User: The target is an ATPase from Cyanophyceae, possibly a single domain of it: MNTTSAHGPTSHQPRHDGMESGHHSDPYLERRKPPEPSTCPDCQASFHQGRWSWETPPAGASSHRCPACERIRDGMPAGELTLSGAFLAAHADEVMRLVNNTDDRVRMEHPLERLIDTSGDPATGPVLLRFTGIHATHGLGKALVKAFGGSLEAPYPEPGAPMRAHWQRD
The starting nanobody, numbered sequentially along its chain, is: DVQLQESGGGLVQAGGSLRLSCAASGSISSLFPLGWWRQAPGKEREFVARIIGGSSTSLADSVKGRFTISIDSAENTLALQMNRLKPEDTAVYYCFAFRTRAYWGQGTQVTVSS

Co-folded model of the target and the binder:
Amino acid sequence: MNTTSAHGPTSHQPRHDGMESGHHSDPYLERRKPPEPSTCPDCQASFHQGRWSWETPPAGASSHRCPACERIRDGMPAGELTLSGAFLAAHADEVMRLVNNTDDRVRMEHPLERLIDTSGDPATGPVLLRFTGIHATHGLGKALVKAFGGSLEAPYPEPGAPMRAHWQRD
Amino acid sequence: DVQLQESGGGLVQAGGSLRLSCAASGSISSLFPLGWWRQAPGKEREFVARIIGGSSTSLADSVKGRFTISIDSAENTLALQMNRLKPEDTAVYYCFAFRTRAYWGQGTQVTVSS
């Protein structure tokens, strides 16, 4: 005995066409929207008018951790940027000042885009930067090229994977 | 790791003024956001004031027009100027700072007598 089942057209999923280019497999993006207003108990950002911001929410805000703080808690970066090359070793203080100043500016304008941490020793080897957002990751790479030259490789990430960019300057 | 130390609390009569300061062990300009919360006995901690990017400020409705938050880059401190104090402002005031995690001070007591 053998069985074959006809596939009907019941698998209509137009909402899964282009919108699933990796963003909707991210558990941080598929959650129910926070109540309005909400305040993140960690960073104190507020959710109001459909977005996170540094504006003060109305009284009575619910407590709801923002996606950036959830990524930090879980160790789940959205992007990684590797810095390497002889210029980095020779000019470590300058490079790291730009990194930190860029992070300050970006998180003010985009509360969910943050540098999480820095690892490695710029004097001896590559430095790894982890971020809560892809735009912060790529934007810093571009800022480094603009300020110091070198090259940036920033391939588009696979669905569900972090962006993995690399700035090289000899 | 950041250490925060509040100072400037005390006893003051209603209508008076106090200025709180919060000193940070690292550069305060690298901490974002910065602010003040307070907790009265038997109550939940509540928002008082916040400063973003060194200049953009937000205050709770209950203190608007009376309190001002600022950063003193030369002294590396966050300040809260409190004018026209009311007995309802009696609380422990906590400095808050953030970078990748929250940092809280130990608190300073403000008591406003009628």
């Amino acid at each position: 005995m053998n069985t074959t089942s006809a596939h009907g057209p019941t698998s209509h999923q137009p909402r899964h066409d282009g919108m699933e280019s990796g963003h909707h497999s991210d558990p941080y993006l598929e959650r129910r929207k926070p109540p309005e207003p909400s305040t993140c108990p960690d960073c104190q950002a507020s959710f109001h008018q459909g977005r996170w911001s540094w504006e003060t929410p109305p009284a009575g805000a619910s407590s709801h951790r923002c996606p950036a703080c959830e990524r930090i808690r879980d160790g789940m970066p959205a992007g990684e940027l590797t810095l390497s090359g002889a210029f980095l070793a020779a000019h470590a203080d300058e490079v790291m000042r730009l990194v930190n100043n860029t992070d300050d500016r970006v998180r003010m304008e985009h509360p969910l885009e943050r540098l999480i941490d820095t690892s490695g020793d710029p004097a001896t080897g590559p430095v790894l930067l982890r971020f809560t957002g892809i735009h912060a990751t790529h934007g810093l790479g571009k800022a480094l090229v603009k300020a110091f030259g070198g090259s940036l490789e920033a391939p588009y990430p696979e669905p569900g994977a972090p962006m993995r960019a690399h700035w090289q300057r000899d | 790791d950041v250490q925060l130390q509040e100072s400037g609390g005390g006893l003051v009569q209603a209508g008076g003024s106090l200025r709180l300061s919060c000193a940070a062990s690292g550069s305060i300009s690298s901490l974002f956001p910065l602010g003040w919360w307070r907790q009265a006995p038997g109550k939940e901690r509540e928002f008082v004031a916040r400063i973003i990017g060194g200049s953009s400020t937000s205050l709770a409705d209950s203190v608007k027009g009376r309190f001002t938050i600022s950063i003193d880059s030369a002294e590396n401190t966050l300040a809260l100027q409190m004018n026209r104090l009311k007995p309802e402002d009696t609380a422990v005031y906590y400095c808050f700072a953030f970078r990748t995690r929250a940092y809280w001070g130990q608190g300073t007591q403000v008591t406003v007598s009628s």

Advisor: All structures and outcomes here come from computed predictions of the interface, not from measurements.

User: What does S29P/S58E do to the nanobody?

Advisor: Predicted affinity is much lower, so the starting design remains the current lead. Position 29 in CDR1 makes no lasting target contact with either residue, and E58 in CDR2 keeps the serine's hydrogen bond to target T56. The contacts don't explain the drop, though proline may strain the loop, or glutamate may repel nearby target E55.

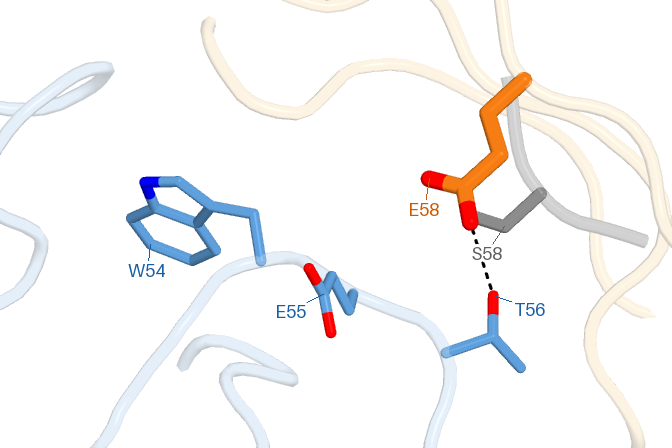
S58E beside target W54, E55 and T56, with the old side chain gray, the new one orange and target residues blue. Only one of the repeated predictions is pictured each time, with dashes for its possible hydrogen bonds; a bond that most other predictions lack is treated as absent in the text.

User: How about G53S in CDR2?

Advisor: The modelled interaction gets weaker, and the edit is dropped. Glycine only grazes target M108, whereas serine packs against it. Perhaps the loop needs glycine's backbone freedom more than the added contact.

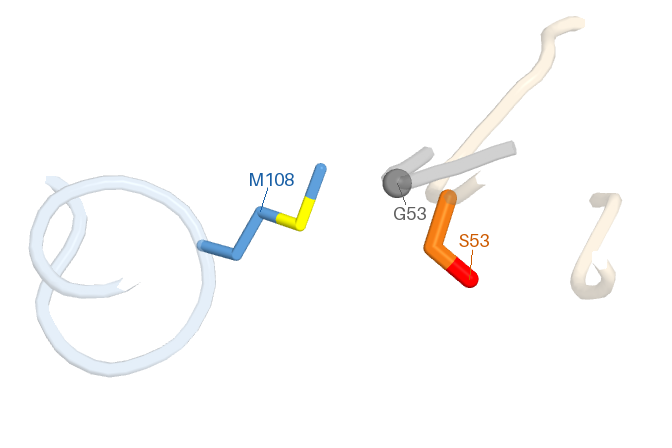
G53S next to target M108.

User: And S58Q/A102G?

Advisor: Computed binding goes up sharply, making this mutant the current lead. Q58 trades the hydrogen bond to target T56 for one to the backbone of target W54, plausibly through its longer reach, and binder R50 gains packing on target P57. Position 102 in CDR3 just brushes target D42 before and after. This mutant alone cannot divide the credit.

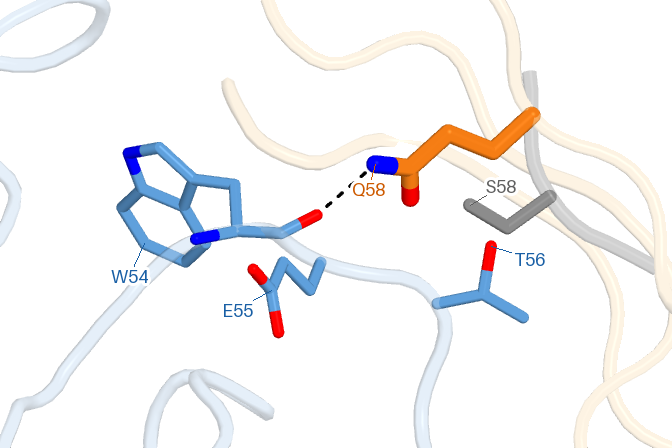
S58Q with target W54, E55 and T56.

User: What happens with L31F?

Advisor: It is predicted to stabilize the complex and joins the current lead. Neither side chain at this CDR1 position holds a contact with the target, so the contacts leave the gain unexplained.

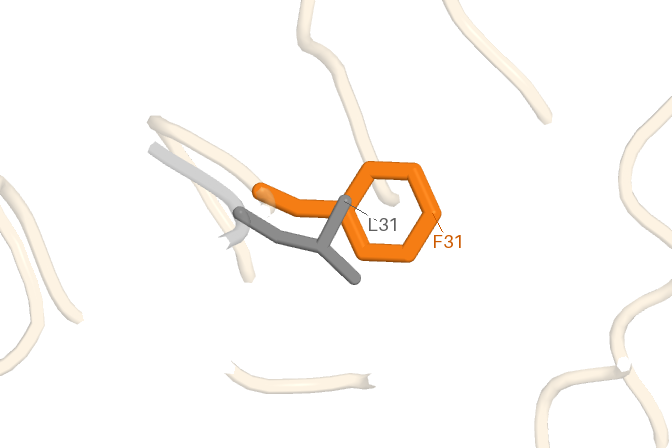
L31F, with no target residue close enough to draw.

User: What about F32H/I52R?

Advisor: Predicted affinity is far lower, and the current lead stays. F32 in CDR1 rests against target W54, D104, R107 and M108, while I52 in CDR2 shares W54 and M108. The mutant has no reliable modelled pose. Polar side chains probably suit the greasy W54/M108 patch poorly, but either edit could be responsible.

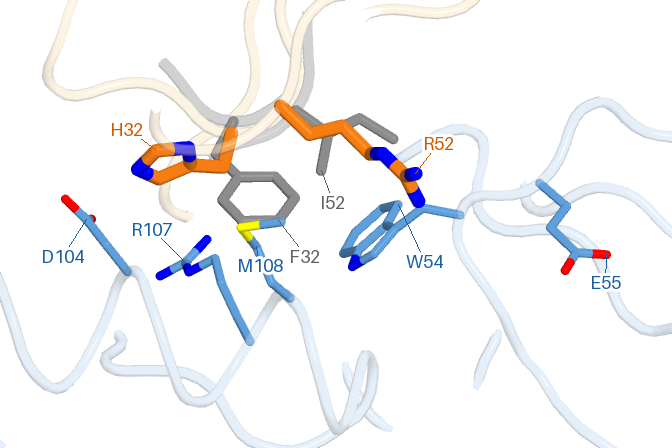
F32H/I52R with target W54, E55, D104, R107 and M108.

User: And F32L alone?

Advisor: This is predicted to destabilize the complex greatly, so F32 stays. Leucine still touches target D104 and R107, adding a backbone hydrogen bond to R107, but leaves W54 and M108. Binder R99 loses its salt bridges to target D103 and D104 and its backbone bond to R107. A new backbone bond between binder G102 and target D42 doesn't compensate. The aromatic ring seems to brace neighboring contacts as well as its own.

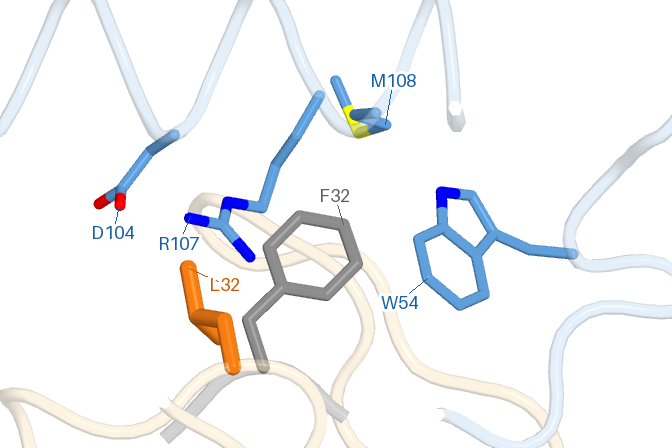
F32L among target W54, D104, R107 and M108.

User: What does F32L/R50L give?

Advisor: Computed binding goes down steeply, and the current lead is unchanged. No dependable pose emerges. R50 in CDR2 normally donates hydrogen bonds to the backbone of target Q44, W54 and E55, which a leucine side chain cannot do. Since F32L is already costly, R50L's share is unknown.

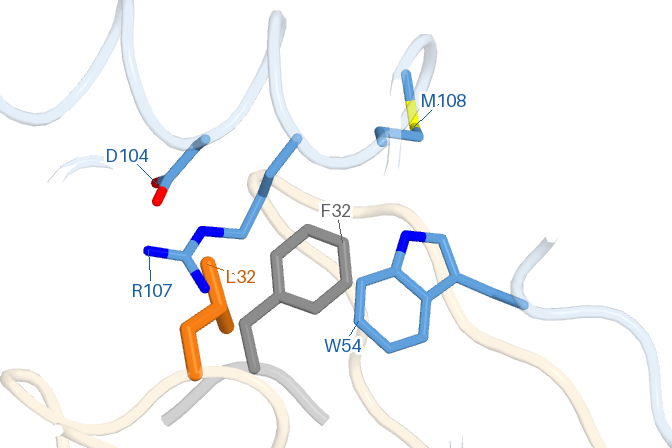
The F32L edit of this pair, with target W54, D104, R107 and M108.

User: How does I28V/S29D fare?

Advisor: Predicted affinity is essentially unchanged, and neither edit is kept. These CDR1 positions have no persistent target contact before or after, although binder R99 picks up packing on target R107.

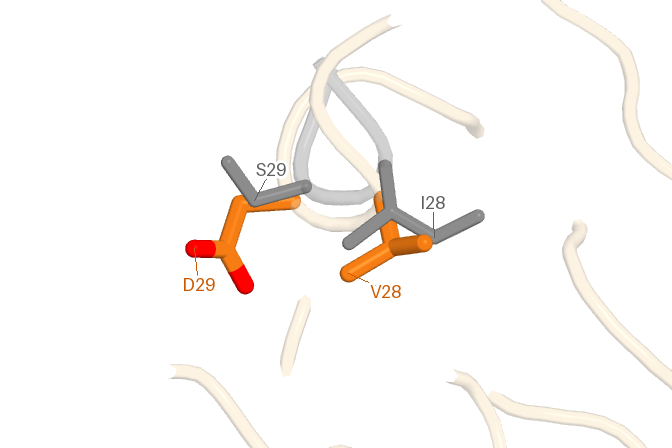
I28V/S29D, with no target residue near enough to show.

User: What about F98L in CDR3?

Advisor: The modelled interaction gets much weaker, so the edit is discarded. F98 lies against target D42, C43 and C69, but leucine reaches only C43. Binder F32 also loses target W54, binder I52 loses target M108, and binder R99 loses its salt bridge to target D103. A broad ring here probably helps seat the whole nanobody.

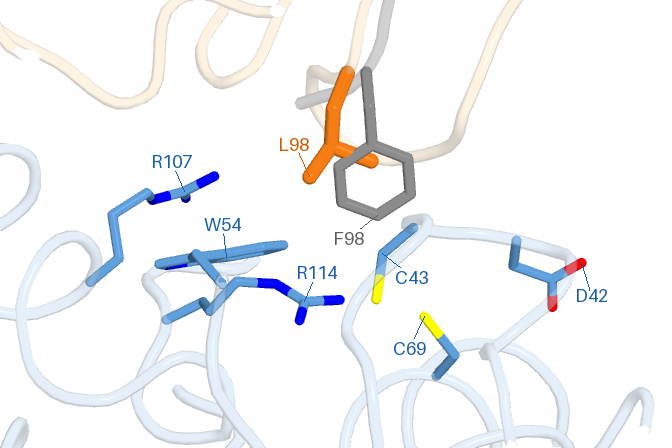
F98L with target D42, C43, W54, C69, R107 and R114.

User: And I52L/S56L/F96I?

Advisor: Computed binding holds about level, leaving the current lead in place. L52 preserves packing on target W54 and M108, and L56, also in CDR2, leans on M108, which serine hardly touched. In CDR3, I96 keeps target Q44 but loses C43, which binder P33 now contacts. These hydrophobic replacements appear tolerated together, though gains and losses may cancel.

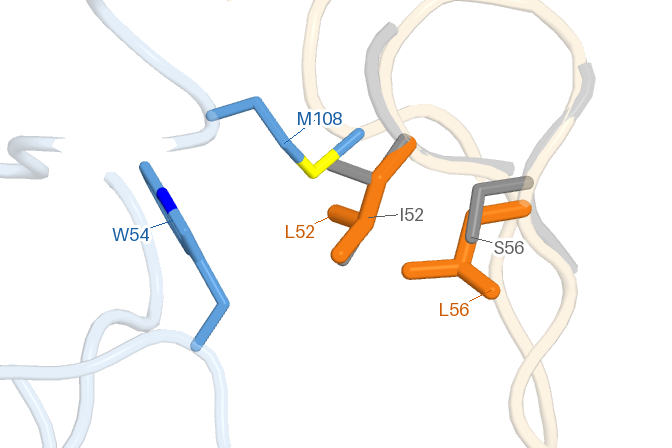
The I52L and S56L edits beside target W54 and M108.

User: What if G102A restores the alanine?

Advisor: The modelled interaction barely changes, and G102 is retained. Alanine packs on target D42, while binder T100 loses contact with target I72 and a hydrogen bond to the backbone of target I116. This suggests that S58Q supplied most of the earlier gain from S58Q/A102G.

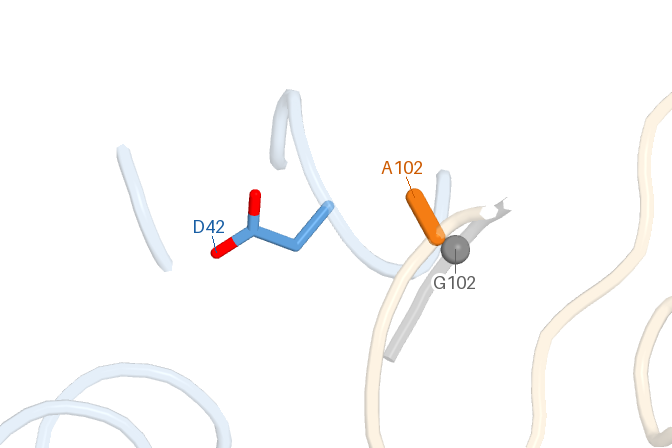
G102A next to target D42.

User: What does P33I/S56V/F98Y do?

Advisor: Predicted affinity is higher, and this mutant becomes the current lead. I33 in CDR1 packs on target W54 as proline did, and V56 makes fuller contact with target M108 than serine. Y98 keeps the ring against target D42, C43 and C69, and its hydroxyl allows a hydrogen bond to target R114. Binder T100 gives up target I72 and its bond to the I116 backbone. No single edit can claim the improvement.

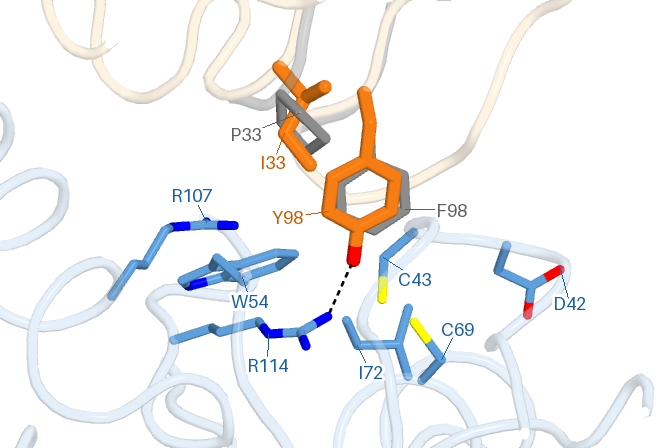
The F98Y and P33I edits with target D42, C43, W54, C69, I72, R107 and R114.

User: How about F31L/Y98F/R101D?

Advisor: Computed binding stays much the same, and so does the current lead. Position 31 remains free of stable target contact. F98 keeps only target C43, losing D42, C69 and the R114 hydrogen bond. In CDR3, D101 skims target I72, where arginine had no lasting contact, and T100 regains target I72 and the I116 backbone bond. That recovery may offset the losses, or F31 and the tyrosine hydroxyl may matter little here.

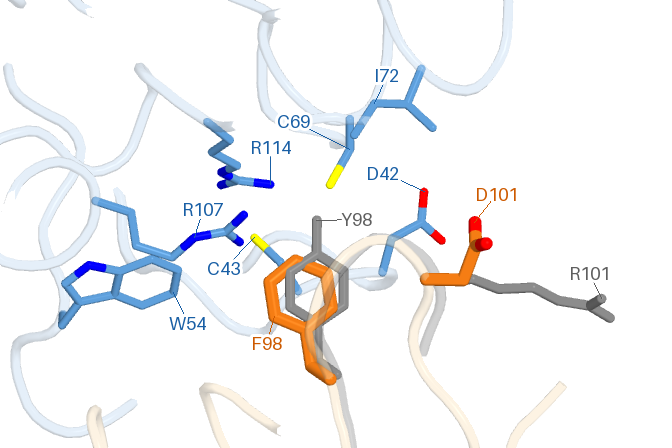
The Y98F and R101D edits with target D42, C43, W54, C69, I72, R107 and R114.

User: And F32I/R99K?

Advisor: The pair is predicted to destabilize the complex severely and is not kept. Like leucine, I32 touches target D104 and R107 but misses W54 and M108. K99 in CDR3 retains the salt bridge to target D104 and the backbone bond to R107, yet loses D103, perhaps because lysine lacks arginine's wide charged tip. Binder Y98 and T100 slip off target C69 and I116, respectively. Losing the ring at 32 could account for much of this.

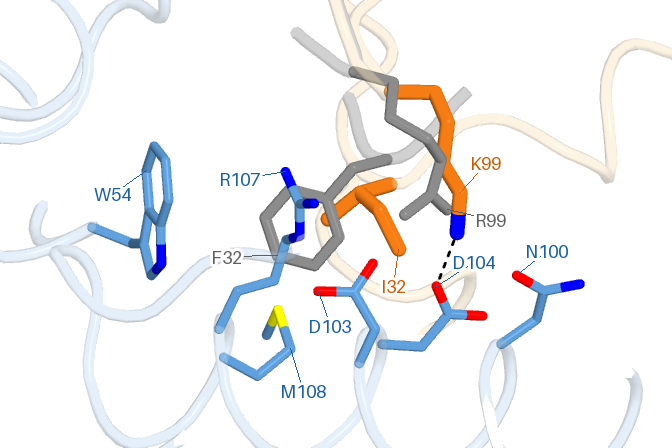
R99K/F32I with target W54, N100, D103, D104, R107 and M108.

User: What happens with F96S/T100W?

Advisor: Predicted affinity is markedly lower, so both edits are dropped. F96 covers target C43 and Q44, while serine scarcely reaches Q44. W100 packs on target I116 as threonine did. Binder framework residue W37 gains a hydrogen bond to target Q44 and packing on P57, without rescuing the mutant. Serine may leave a gap, or tryptophan may be too bulky.

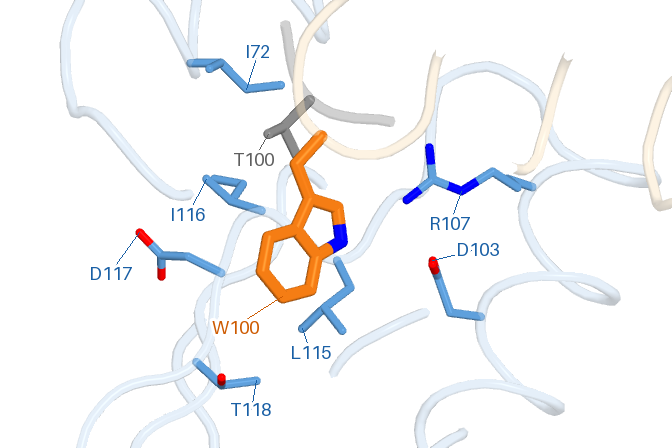
The T100W edit with target I72, D103, R107, L115, I116, D117 and T118.

User: What about R101D by itself?

Advisor: The modelled interaction is about as strong as before, and R101 stays. Neither residue settles against the target, although binder T100 recovers target I72 and the I116 backbone bond. Charge here seems to matter little, and those T100 contacts bring no clear benefit.

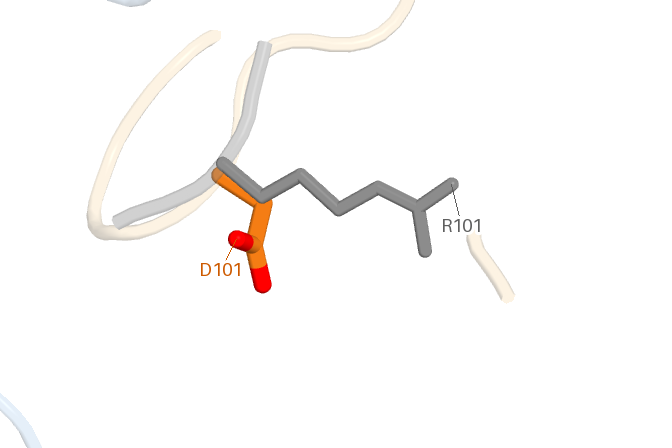
R101D, with no target residue within drawing range.

User: And F32L/T100M?

Advisor: Computed binding goes down heavily, and the current lead stands. L32 keeps only target D104, and M100 sits on target L115 instead of I116. Binder Y98 moves from target D42 and C69 toward W54 and R107, while binder R99 loses its salt bridge to target D103. This echoes F32L alone, so methionine's own effect is unclear.

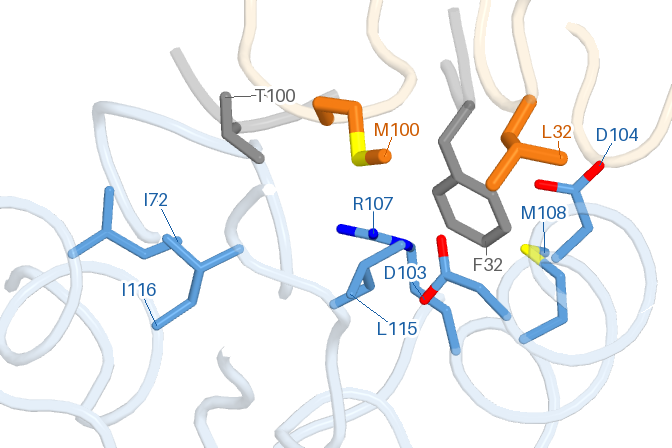
F32L/T100M with target I72, D103, D104, R107, M108, L115 and I116.

User: Which design is best overall, and what does this target want?

Advisor: The best carries L31F/P33I/S56V/S58Q/F98Y/A102G, with a confidently modelled interface and much higher predicted affinity than the start: DVQLQESGGGLVQAGGSLRLSCAASGSISSFFILGWWRQAPGKEREFVARIIGGSVTQLADSVKGRFTISIDSAENTLALQMNRLKPEDTAVYYCFAYRTRGYWGQGTQVTVSS

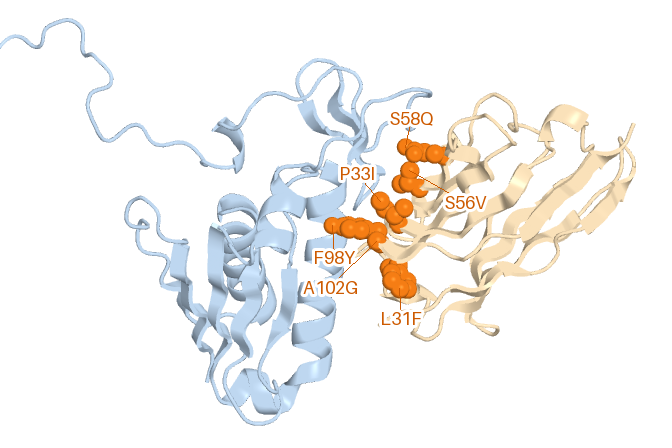
The final complex, with the target pale blue, the binder pale orange and side chains that differ from the start as orange spheres.

The predictions favor aromatic rings at binder positions 32 and 98: phenylalanine spanning target W54, D104, R107 and M108, and tyrosine or phenylalanine by target C43. They also favor hydrophobic side chains at binder 33, 52 and 56 around target W54 and M108, and at 96 against target Q44.

For polar contacts, they favor binder Q58 bonding to the target W54 backbone. The best model also retains binder R50 along the target backbone, R99 pairing with target D103 and D104, and T100 on target I116, although none of these was edited alone. Binder 28, 101 and 102 look more forgiving.

The predictions argue against aliphatic replacements at binder 32, leucine at 98 and serine at 53. With less certainty about which edit is at fault, they also disfavor S29P/S58E, F96S/T100W and polar side chains facing the target's W54/M108 patch.